# Shaping a minibinder against an IS200-like transposase domain

The target is a transposase IS200-like domain-containing protein from Eubacteriales, and the sequence used here may be just one of its domains. The site spans several strands, a neighbouring helix and nearby loops, mixing aromatic side chains with charged ones.

Target sequence: MSGAELPRRKRMRLPNYDYGTAGYYLVTVCTQDNRCVLGTVVGAGLARPELSPVGQMVREEAARLPERFPHVAVDKYVIMPNHVHAILRLSASSAPTASLPEILGAFKSLTTRRWNQVRGVMGERLWQRSYYDHVIGNQEDYLRIWQYIEENPAKWREDRYYQPW

Starting binder, 82 residues: MKEAEKILNEFIFRVEFGEEGSPEESERVKEEVRRIARSTGDEELVREIEEALGAFPEDRQRLLRALMKLKDRLEEIEEEER

Folding the sequences together gives this model.
């Protein structure tokens, strides 16, 4: 008889089911036409962008995600001139809760409405329709993605989303 | 549509994080992306994807933009079919 088999694995099981399941997610949302409306990146030694007024509003709404969706935590994020990267942690729940698409849809809708209200316009989109997401399945990926987000401002001019304006 | 979205998300991740792969694997993934683009019926988007793939890896920004546009189009098609 074999001894006890103990599957000692950290973050072993990828949730390859519904995006509404508990777990860690890398998400990226991009501004319409990749326009740099959220801010600028200054200084080679700084790790953070300088946020425009709409970028500050986006930061405020990102900070409110756990208030609006108690099962959501924002472990890491960055607001770049034309995109946002975030690691979202969704907690397990026995009751139905908002899925990742619903969470991001609410975020996009709220930020777009506030942006348009301040400008006195209607119907303009702040964000592209879709978003990018990736299920973070293990600690190695989590740390690599964390580092990528941390370094994003310092590497903005070489960033794959870079656009001068 | 959900399978196509998964393929695109994985390719975007590879482009974003510079994943290594054999030349053969790279060409297979590119062909899958072309097939997905053609499935939209949008000839301009197909051309944009093909041009972006041809400029990769020299112009990674162009490819990322094209892939996101393709995801937008797929989401639009899915909404129309509901």
């Amino acid at each position: 008889m074999s001894g006890a088999e103990l599957p000692r694995r950290k973050r072993m099981r990828l949730p390859n089911y519904d995006y509404g399941t508990a777990g860690y997610y890398l998400v990226t949302v991009c501004t319409q036409d990749n326009r740099c409306v959220l801010g600028t990146v200054v200084g080679a030694g700084l790790a953070r962008p300088e946020l425009s007024p709409v970028g500050q509003m986006v930061r405020e709404e990102a900070a409110r995600l756990p208030e609006r969706f108690p099962h959501v935590a924002v472990d890491k994020y960055v607001i770049m001139p034309n995109h946002v990267h975030a690691i979202l942690r969704l907690s397990a729940s026995s009751a139905p809760t908002a899925s990742l698409p619903e969470i991001l849809g609410a975020f996009k809708s709220l930020t777009t409405r506030r942006w348009n209200q301040v400008r006195g316009v209607m119907g303009e989109r702040l964000w592209q329709r879709s978003y990018y997401d990736h299920v973070i399945g293990n600690q190695e990926d989590y740390l690599r993605i964390w580092q990528y987000i941390e370094e994003n401002p310092a590497k903005w001019r070489e960033d794959r989303y870079y656009q001068p304006w | 549509m959900k399978e196509a979205e998964k393929i695109l998300n994985e390719f975007i991740f590879r482009v974003e994080f510079g994943e290594e792969g054999s030349p053969e694997e790279s060409e297979r993934v590119k062909e899958e992306v072309r097939r997905i683009a053609r499935s939209t019926g949008d000839e301009e988007l197909v051309r944009e994807i093909e041009e972006a793939l041809g400029a990769f890896p020299e112009d990674r920004q162009r490819l990322l933009r094209a892939l996101m546009k393709l995801k937008d189009r797929l989401e639009e098609i899915e909404e129309e079919e509901r």

The binder meets this site with helices 1 and 4. All structures and shifts in binding described here are computed from modelled interfaces, not measured. Each step alters the best design so far, called the reference, and is judged against it.

## Helix 1 and the target's tyrosines

Step 1. Binder Val15 hydrogen-bonds through its backbone to target Arg160. With p.Val15Arg, is binding tightened or loosened?

Result: Loosened, according to the prediction, so the reference stays. The variant has no reliable placement on the target. A long, positive side chain may be unwelcome beside target Arg160.

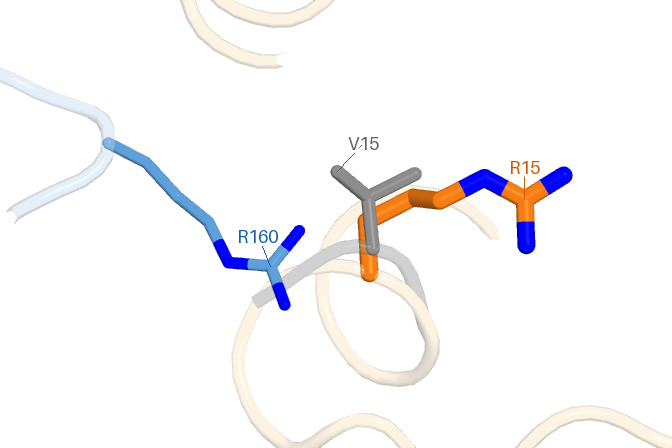
The p.Val15Arg change near target Arg160, with the old side chain gray, the new one orange and the target residue blue. Here and below, any dashes link polar atoms that lie close in one sampled model; only those that persist from model to model count as bonds in the text.

Step 2. Binder Asn9 rests against target Tyr132 and hydrogen-bonds to Asp133. Binder Glu16 lies against target Tyr148 and Arg160, hydrogen-bonding to the former and, through its backbone, the latter. If we make p.Asn9Ser + p.Glu16Asp, do we lose affinity?

Result: No, predicted affinity rises, and both changes enter the reference. Binder Ser9 only grazes the target, but Asp16 hydrogen-bonds to target Tyr132, Tyr148 and Tyr161, despite the like charge of target Asp159 nearby. Binder Glu10 gains a hydrogen bond to target His134, and binder Phe13 reaches target Leu26. The shorter acid plausibly fits better among the tyrosine hydroxyls, though neither change is tested alone.

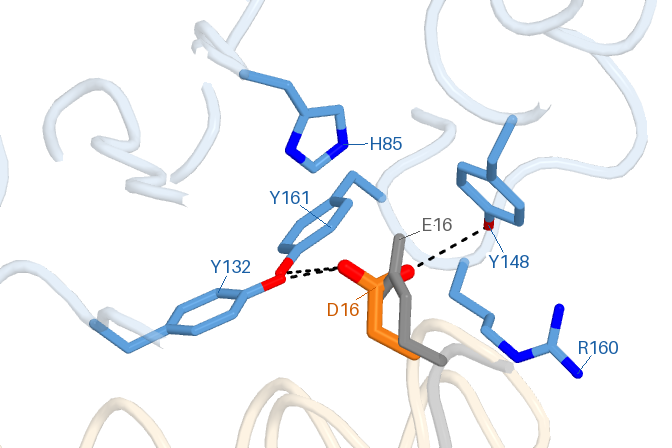
The p.Glu16Asp change among target His85, Tyr132, Tyr148, Arg160 and Tyr161.

Step 3. Binder Asp16 now bonds to those tyrosines, while Glu25, on helix 2, has no lasting target contact. Does p.Asp16Tyr + p.Glu25Gln bind more tightly or more loosely than the reference?

Result: Far more loosely in the model, and the pair is dropped. No dependable complex emerges. Position 16 is the likelier culprit, since a bulky ring would crowd the space where a small carboxylate accepts hydrogen bonds.

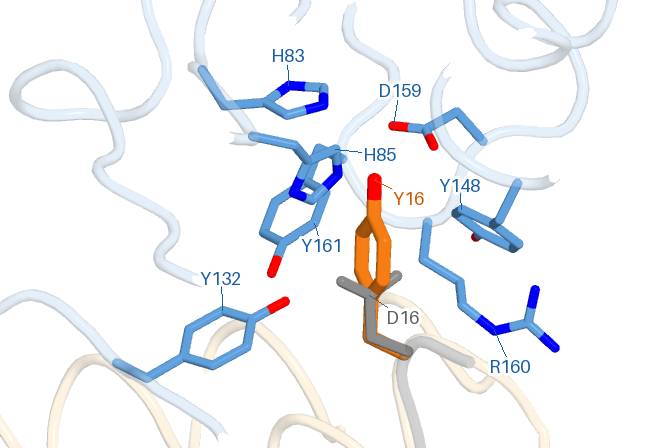
The p.Asp16Tyr change, overlaid on the reference pose, with target Tyr132, Tyr148 and Tyr161.

## Across helices 4 and 1

Step 4. On helix 4, binder Asp72 leans on target Arg129 and hydrogen-bonds to the backbone and side chain of target Ser130. Does binding rise after p.Asp72Asn?

Result: Yes, predicted binding rises greatly, and this becomes the reference. Binder Asn72 keeps the bond to the target Ser130 backbone and adds one to target Gln128. Binder Lys71 now bonds to target Ser130, and binder Phe17 touches target His85. An amide can donate as well as accept hydrogen bonds, which probably suits this loop better than a carboxylate does.

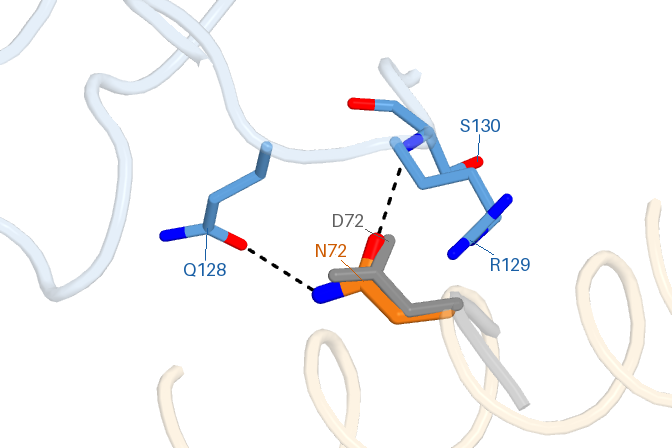
The p.Asp72Asn change beside target Gln128, Arg129 and Ser130.

Step 5. Binder Lys6, on helix 1, makes no persistent contact with the target. Is binding increased, decreased or unchanged by p.Lys6Arg?

Result: Essentially unchanged in the prediction, so the reference keeps Lys6. Arginine finds no regular partner either, and exchanging one positive side chain for another outside the interface presumably matters little.

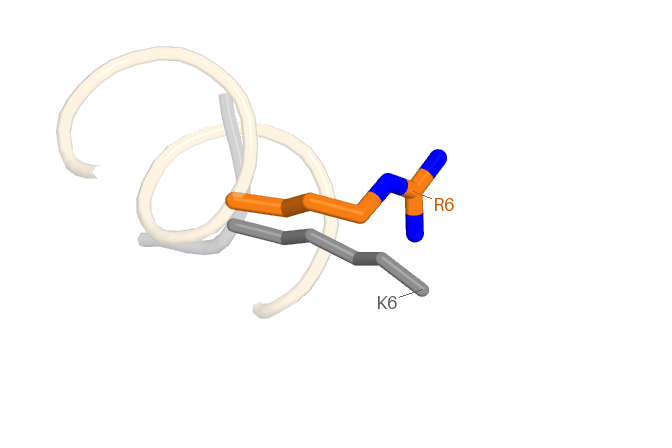
The p.Lys6Arg change, with no target residue near enough to draw.

Step 6. Binder Phe13, on helix 1, nestles against target Leu26, Tyr132, His134 and Ile145. Binder Glu76, on helix 4, touches target Arg129. Does p.Phe13His + p.Glu76Tyr tighten or loosen binding?

Result: It loosens predicted binding sharply, and neither change is kept. The model cannot place the variant with confidence. Histidine may be too polar for this largely hydrophobic patch, and tyrosine removes a negative charge beside target Arg129. Either could contribute.

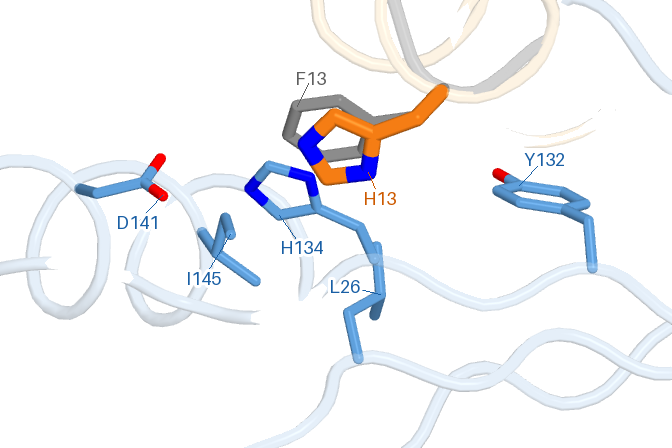
The p.Phe13His change, overlaid on the reference pose, with target Leu26, Tyr132, His134 and Ile145.

Step 7. Binder Val15 now just brushes target Arg160. Binder Gln61, on helix 4, rests on that arginine and hydrogen-bonds to the backbones of target Arg160 and Tyr162. Does p.Val15Asp + p.Gln61Tyr cost affinity?

Result: Yes, computed affinity falls steeply, and the reference stands. There is no trustworthy bound arrangement to inspect. Tyrosine may be too bulky against the target loop, or binder position 15 may tolerate neither charge, which would also fit step 1.

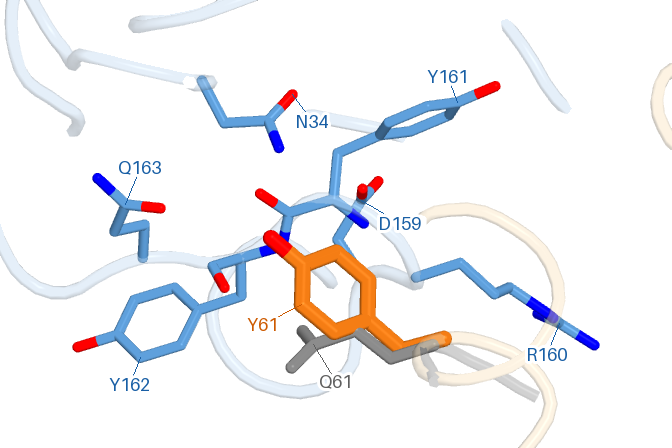
The p.Gln61Tyr change, overlaid on the reference pose, with target Asn34 and the loop from Asp159 to Gln163.

## The hydrophobic patch and its polar surroundings

Step 8. Binder Phe17, on helix 1, contacts target Leu26, His85, Ile145 and Tyr148. Binder Asn72 bonds to target Gln128 and the Ser130 backbone. Is p.Phe17Met + p.Asn72Asp a tighter or looser binder than the reference?

Result: Looser, as modelled, so the pair is set aside. Binder Met17 lies against target Arg144, Ile145 and Tyr148. Binder Asp72 lacks the bond to target Gln128, and binder Asp16 loses its hold on target Tyr161. Undoing the favorable change of step 4 could explain the decline, leaving methionine's own effect unclear.

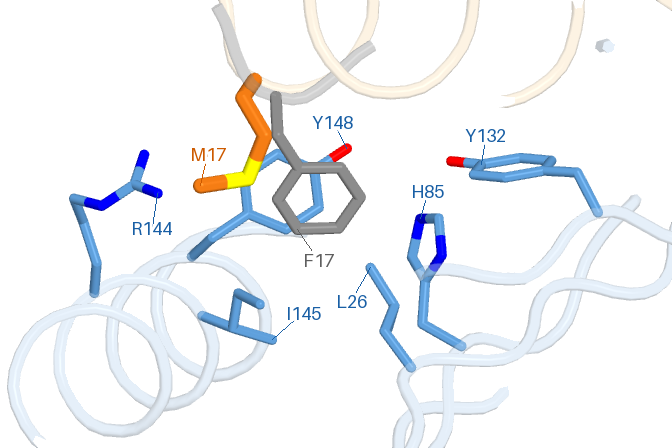
The p.Phe17Met change with target Leu26, His85, Arg144, Ile145 and Tyr148.

Step 9. Binder Phe13 sits against target Leu26, Tyr132, His134 and Ile145, while binder Arg60, on helix 4, touches the similarly charged target Arg160. Does binding rise after p.Phe13Trp + p.Arg60Gln?

Result: No, it is predicted to fall a long way, and both changes are discarded. Binder Gln60 hydrogen-bonds to target Arg160, which looks helpful. However, binder Trp13 keeps only target His134 and Ile145, and the hydrogen bonds from binder Glu10 to target His134 and from binder Asp16 to target Tyr132 disappear. The larger ring may keep helix 1 from seating closely.

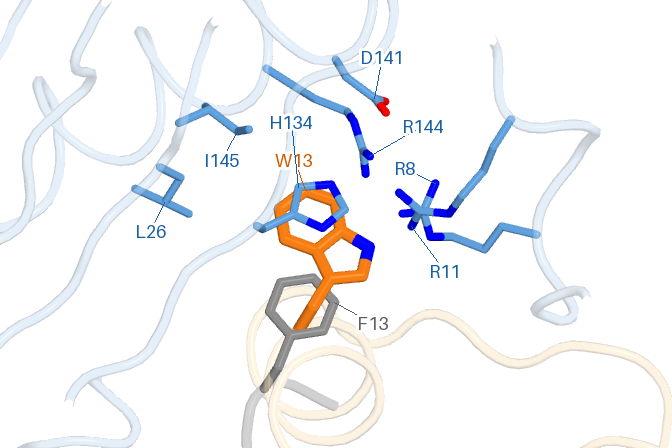
The p.Phe13Trp change with target Leu26, His134, Asp141 and Ile145.

Step 10. Binder Glu75, on helix 4, lies along target Arg129 and Ser130 and hydrogen-bonds to the serine. Does p.Glu75Ala leave binding increased, decreased or unchanged?

Result: Decreased, by the computation, so Glu75 stays. Alanine still touches target Arg129 but loses Ser130, and binder Phe17 slips off target His85. Glutamate's reach and hydrogen bonding, perhaps with its charge near the arginine, seem useful here.

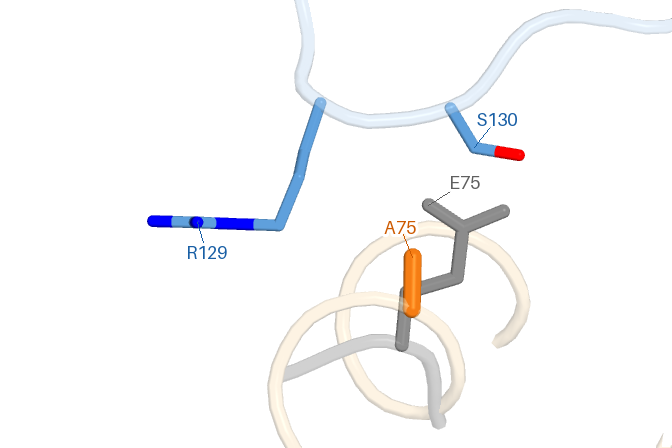
The p.Glu75Ala change beside target Arg129 and Ser130.

Step 11. Binder Phe13 covers the patch around target Leu26 and Ile145. With p.Phe13Lys alone, is binding tightened or loosened?

Result: Greatly loosened in the prediction, and Phe13 remains. The variant finds no convincing position on the target. Lysine probably sacrifices the ring's packing while forcing a charge against nonpolar side chains. Together with steps 6 and 9, this suggests that both size and hydrophobicity matter here.

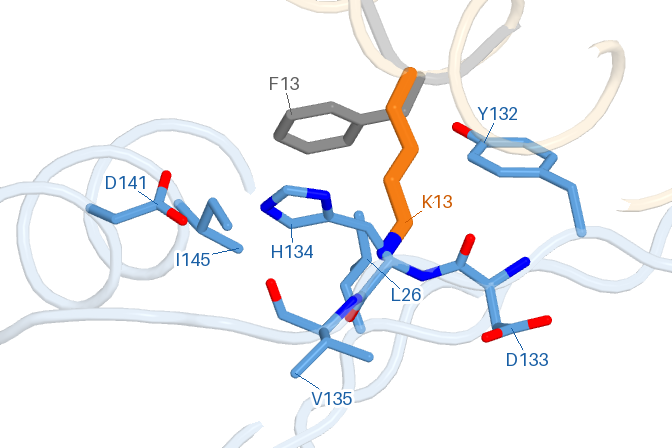
The p.Phe13Lys change, overlaid on the reference pose, with target Leu26, Tyr132, His134 and Ile145.

Step 12. Binder Asp16 hydrogen-bonds to target Tyr132, Tyr148 and Tyr161, and its backbone bonds to target Tyr148 and Arg160. If we make p.Asp16Gly, do we lose affinity?

Result: Yes, expected affinity drops heavily, so Asp16 is retained. The modelled complex is too uncertain to show contacts. Glycine offers the tyrosines no side chain and may also destabilize helix 1.

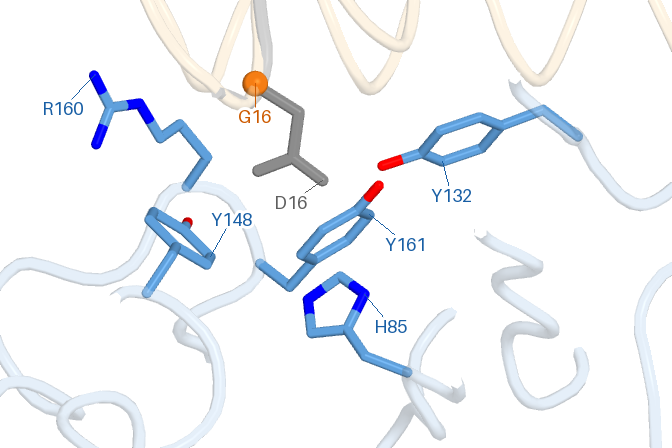
The p.Asp16Gly change, overlaid on the reference pose, with target Tyr132, Tyr148 and Tyr161.

## The outer helices and the binding face

Step 13. Binder Glu48, on helix 3, has no regular partner on the target. Does p.Glu48Ala bind more tightly or more loosely than the reference?

Result: More tightly, the model predicts, and it becomes the reference. Ala48 makes no lasting contact either. Binder Arg60 parts from target Arg160, and binder Gln61 loses its bond to the target Tyr162 backbone. Reduced repulsion or alanine's preference for helices might help, but the contacts do not clearly explain the gain.

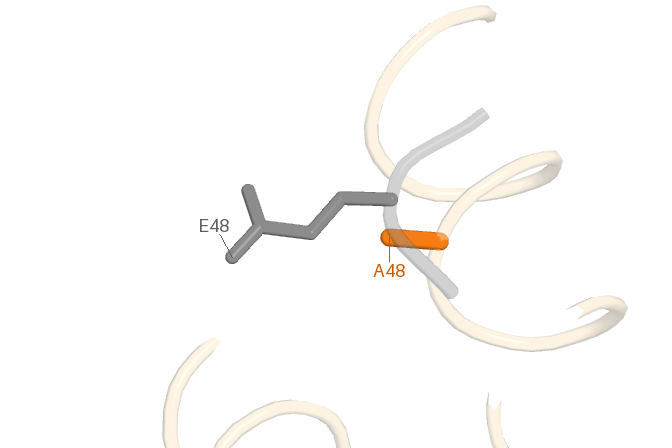
The p.Glu48Ala change, with no target residue within drawing range.

Step 14. On helix 1, binder Ile12 touches target Tyr132, and binder Phe17 meets target Leu26, His85, Ile145 and Tyr148. Does binding rise after p.Ile12Leu + p.Phe17Met?

Result: Yes, modelled binding rises, and both changes are carried forward. Binder Leu12 stays against target Tyr132, while binder Met17 trades target Leu26 and His85 for Arg144. On helix 4, binder Arg65 gains contact with target Asn34, and binder Met68 with target Gln128. The new shapes may let both helices settle better. Unlike in step 8, methionine is accompanied by Leu12 and Asn72, so it is at least tolerated in this setting, but cannot take sole credit.

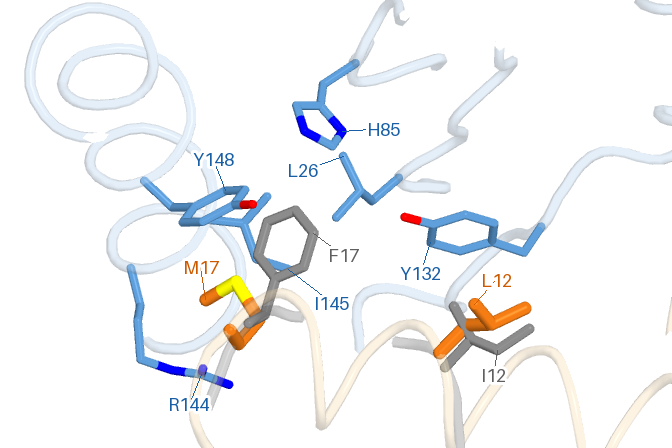
The p.Ile12Leu + p.Phe17Met changes with target Leu26, Tyr132, Arg144, Ile145 and Tyr148.

Step 15. Binder Glu32, on helix 2, has no sustained target contact, and binder Gln61 now hydrogen-bonds to target Asp159. Is binding increased, decreased or unchanged by p.Glu32Met + p.Gln61Lys?

Result: Decreased, as predicted by the model, so the reference holds. Binder Met32 stays out of the interface, and Lys61 lies against target Arg160 and bonds to the target Tyr162 backbone instead of pairing with Asp159. Binder Val15 and Asp16 gain contacts, but binder Ser9 leaves target Tyr132, and binder Met68 leaves target Gln128 and Ser130. Lysine may shift helix 4 unfavorably, although an effect of Met32 cannot be excluded.

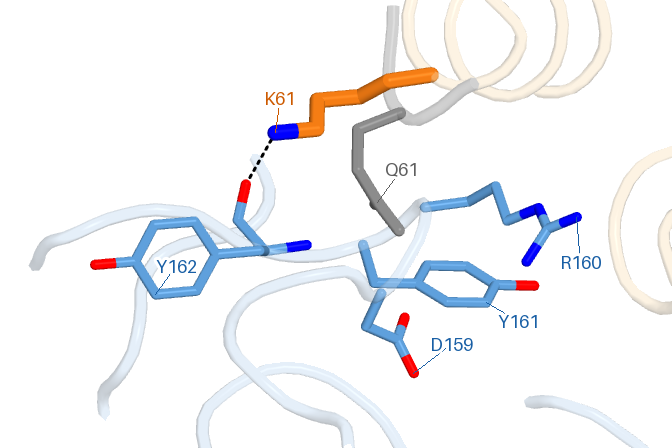
The p.Gln61Lys change beside target Asp159, Arg160, Tyr161 and Tyr162.

## The whole interface

The best design comes from step 14 and carries p.Asn9Ser + p.Ile12Leu + p.Glu16Asp + p.Phe17Met + p.Glu48Ala + p.Asp72Asn. It is predicted to bind far better than the starting design, with a confidently modelled interface.

Final sequence: MKEAEKILSEFLFRVDMGEEGSPEESERVKEEVRRIARSTGDEELVRAIEEALGAFPEDRQRLLRALMKLKNRLEEIEEEER

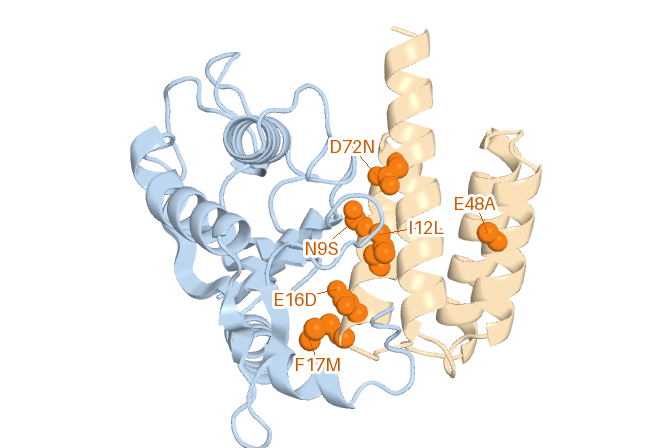
The final complex, with the target pale blue, the binder pale orange and side chains that differ from the start as orange spheres.

On binder helix 1, the predictions favor phenylalanine at 13, against target Leu26, His134 and Ile145, and a short acid at 16, bonding to target Tyr132 and Tyr148. Hydrophobic side chains at 12 and 17 flank them, with leucine and methionine favored as a pair.

On binder helix 4, they favor polar partners for the target loops: a neutral amide at 72 for target Gln128 and Ser130, and glutamate at 75 for target Ser130. The best design also retains Gln61 for target Asp159, and its Glu76 and Glu79 form salt bridges with target Arg129.

The predictions argue against lysine at binder position 13, arginine at 15, glycine at 16, aspartate at 72 and alanine at 75. Paired changes also warn, less conclusively, against histidine or tryptophan at 13, aspartate at 15, tyrosine at 16 or 76, and tyrosine or lysine at 61.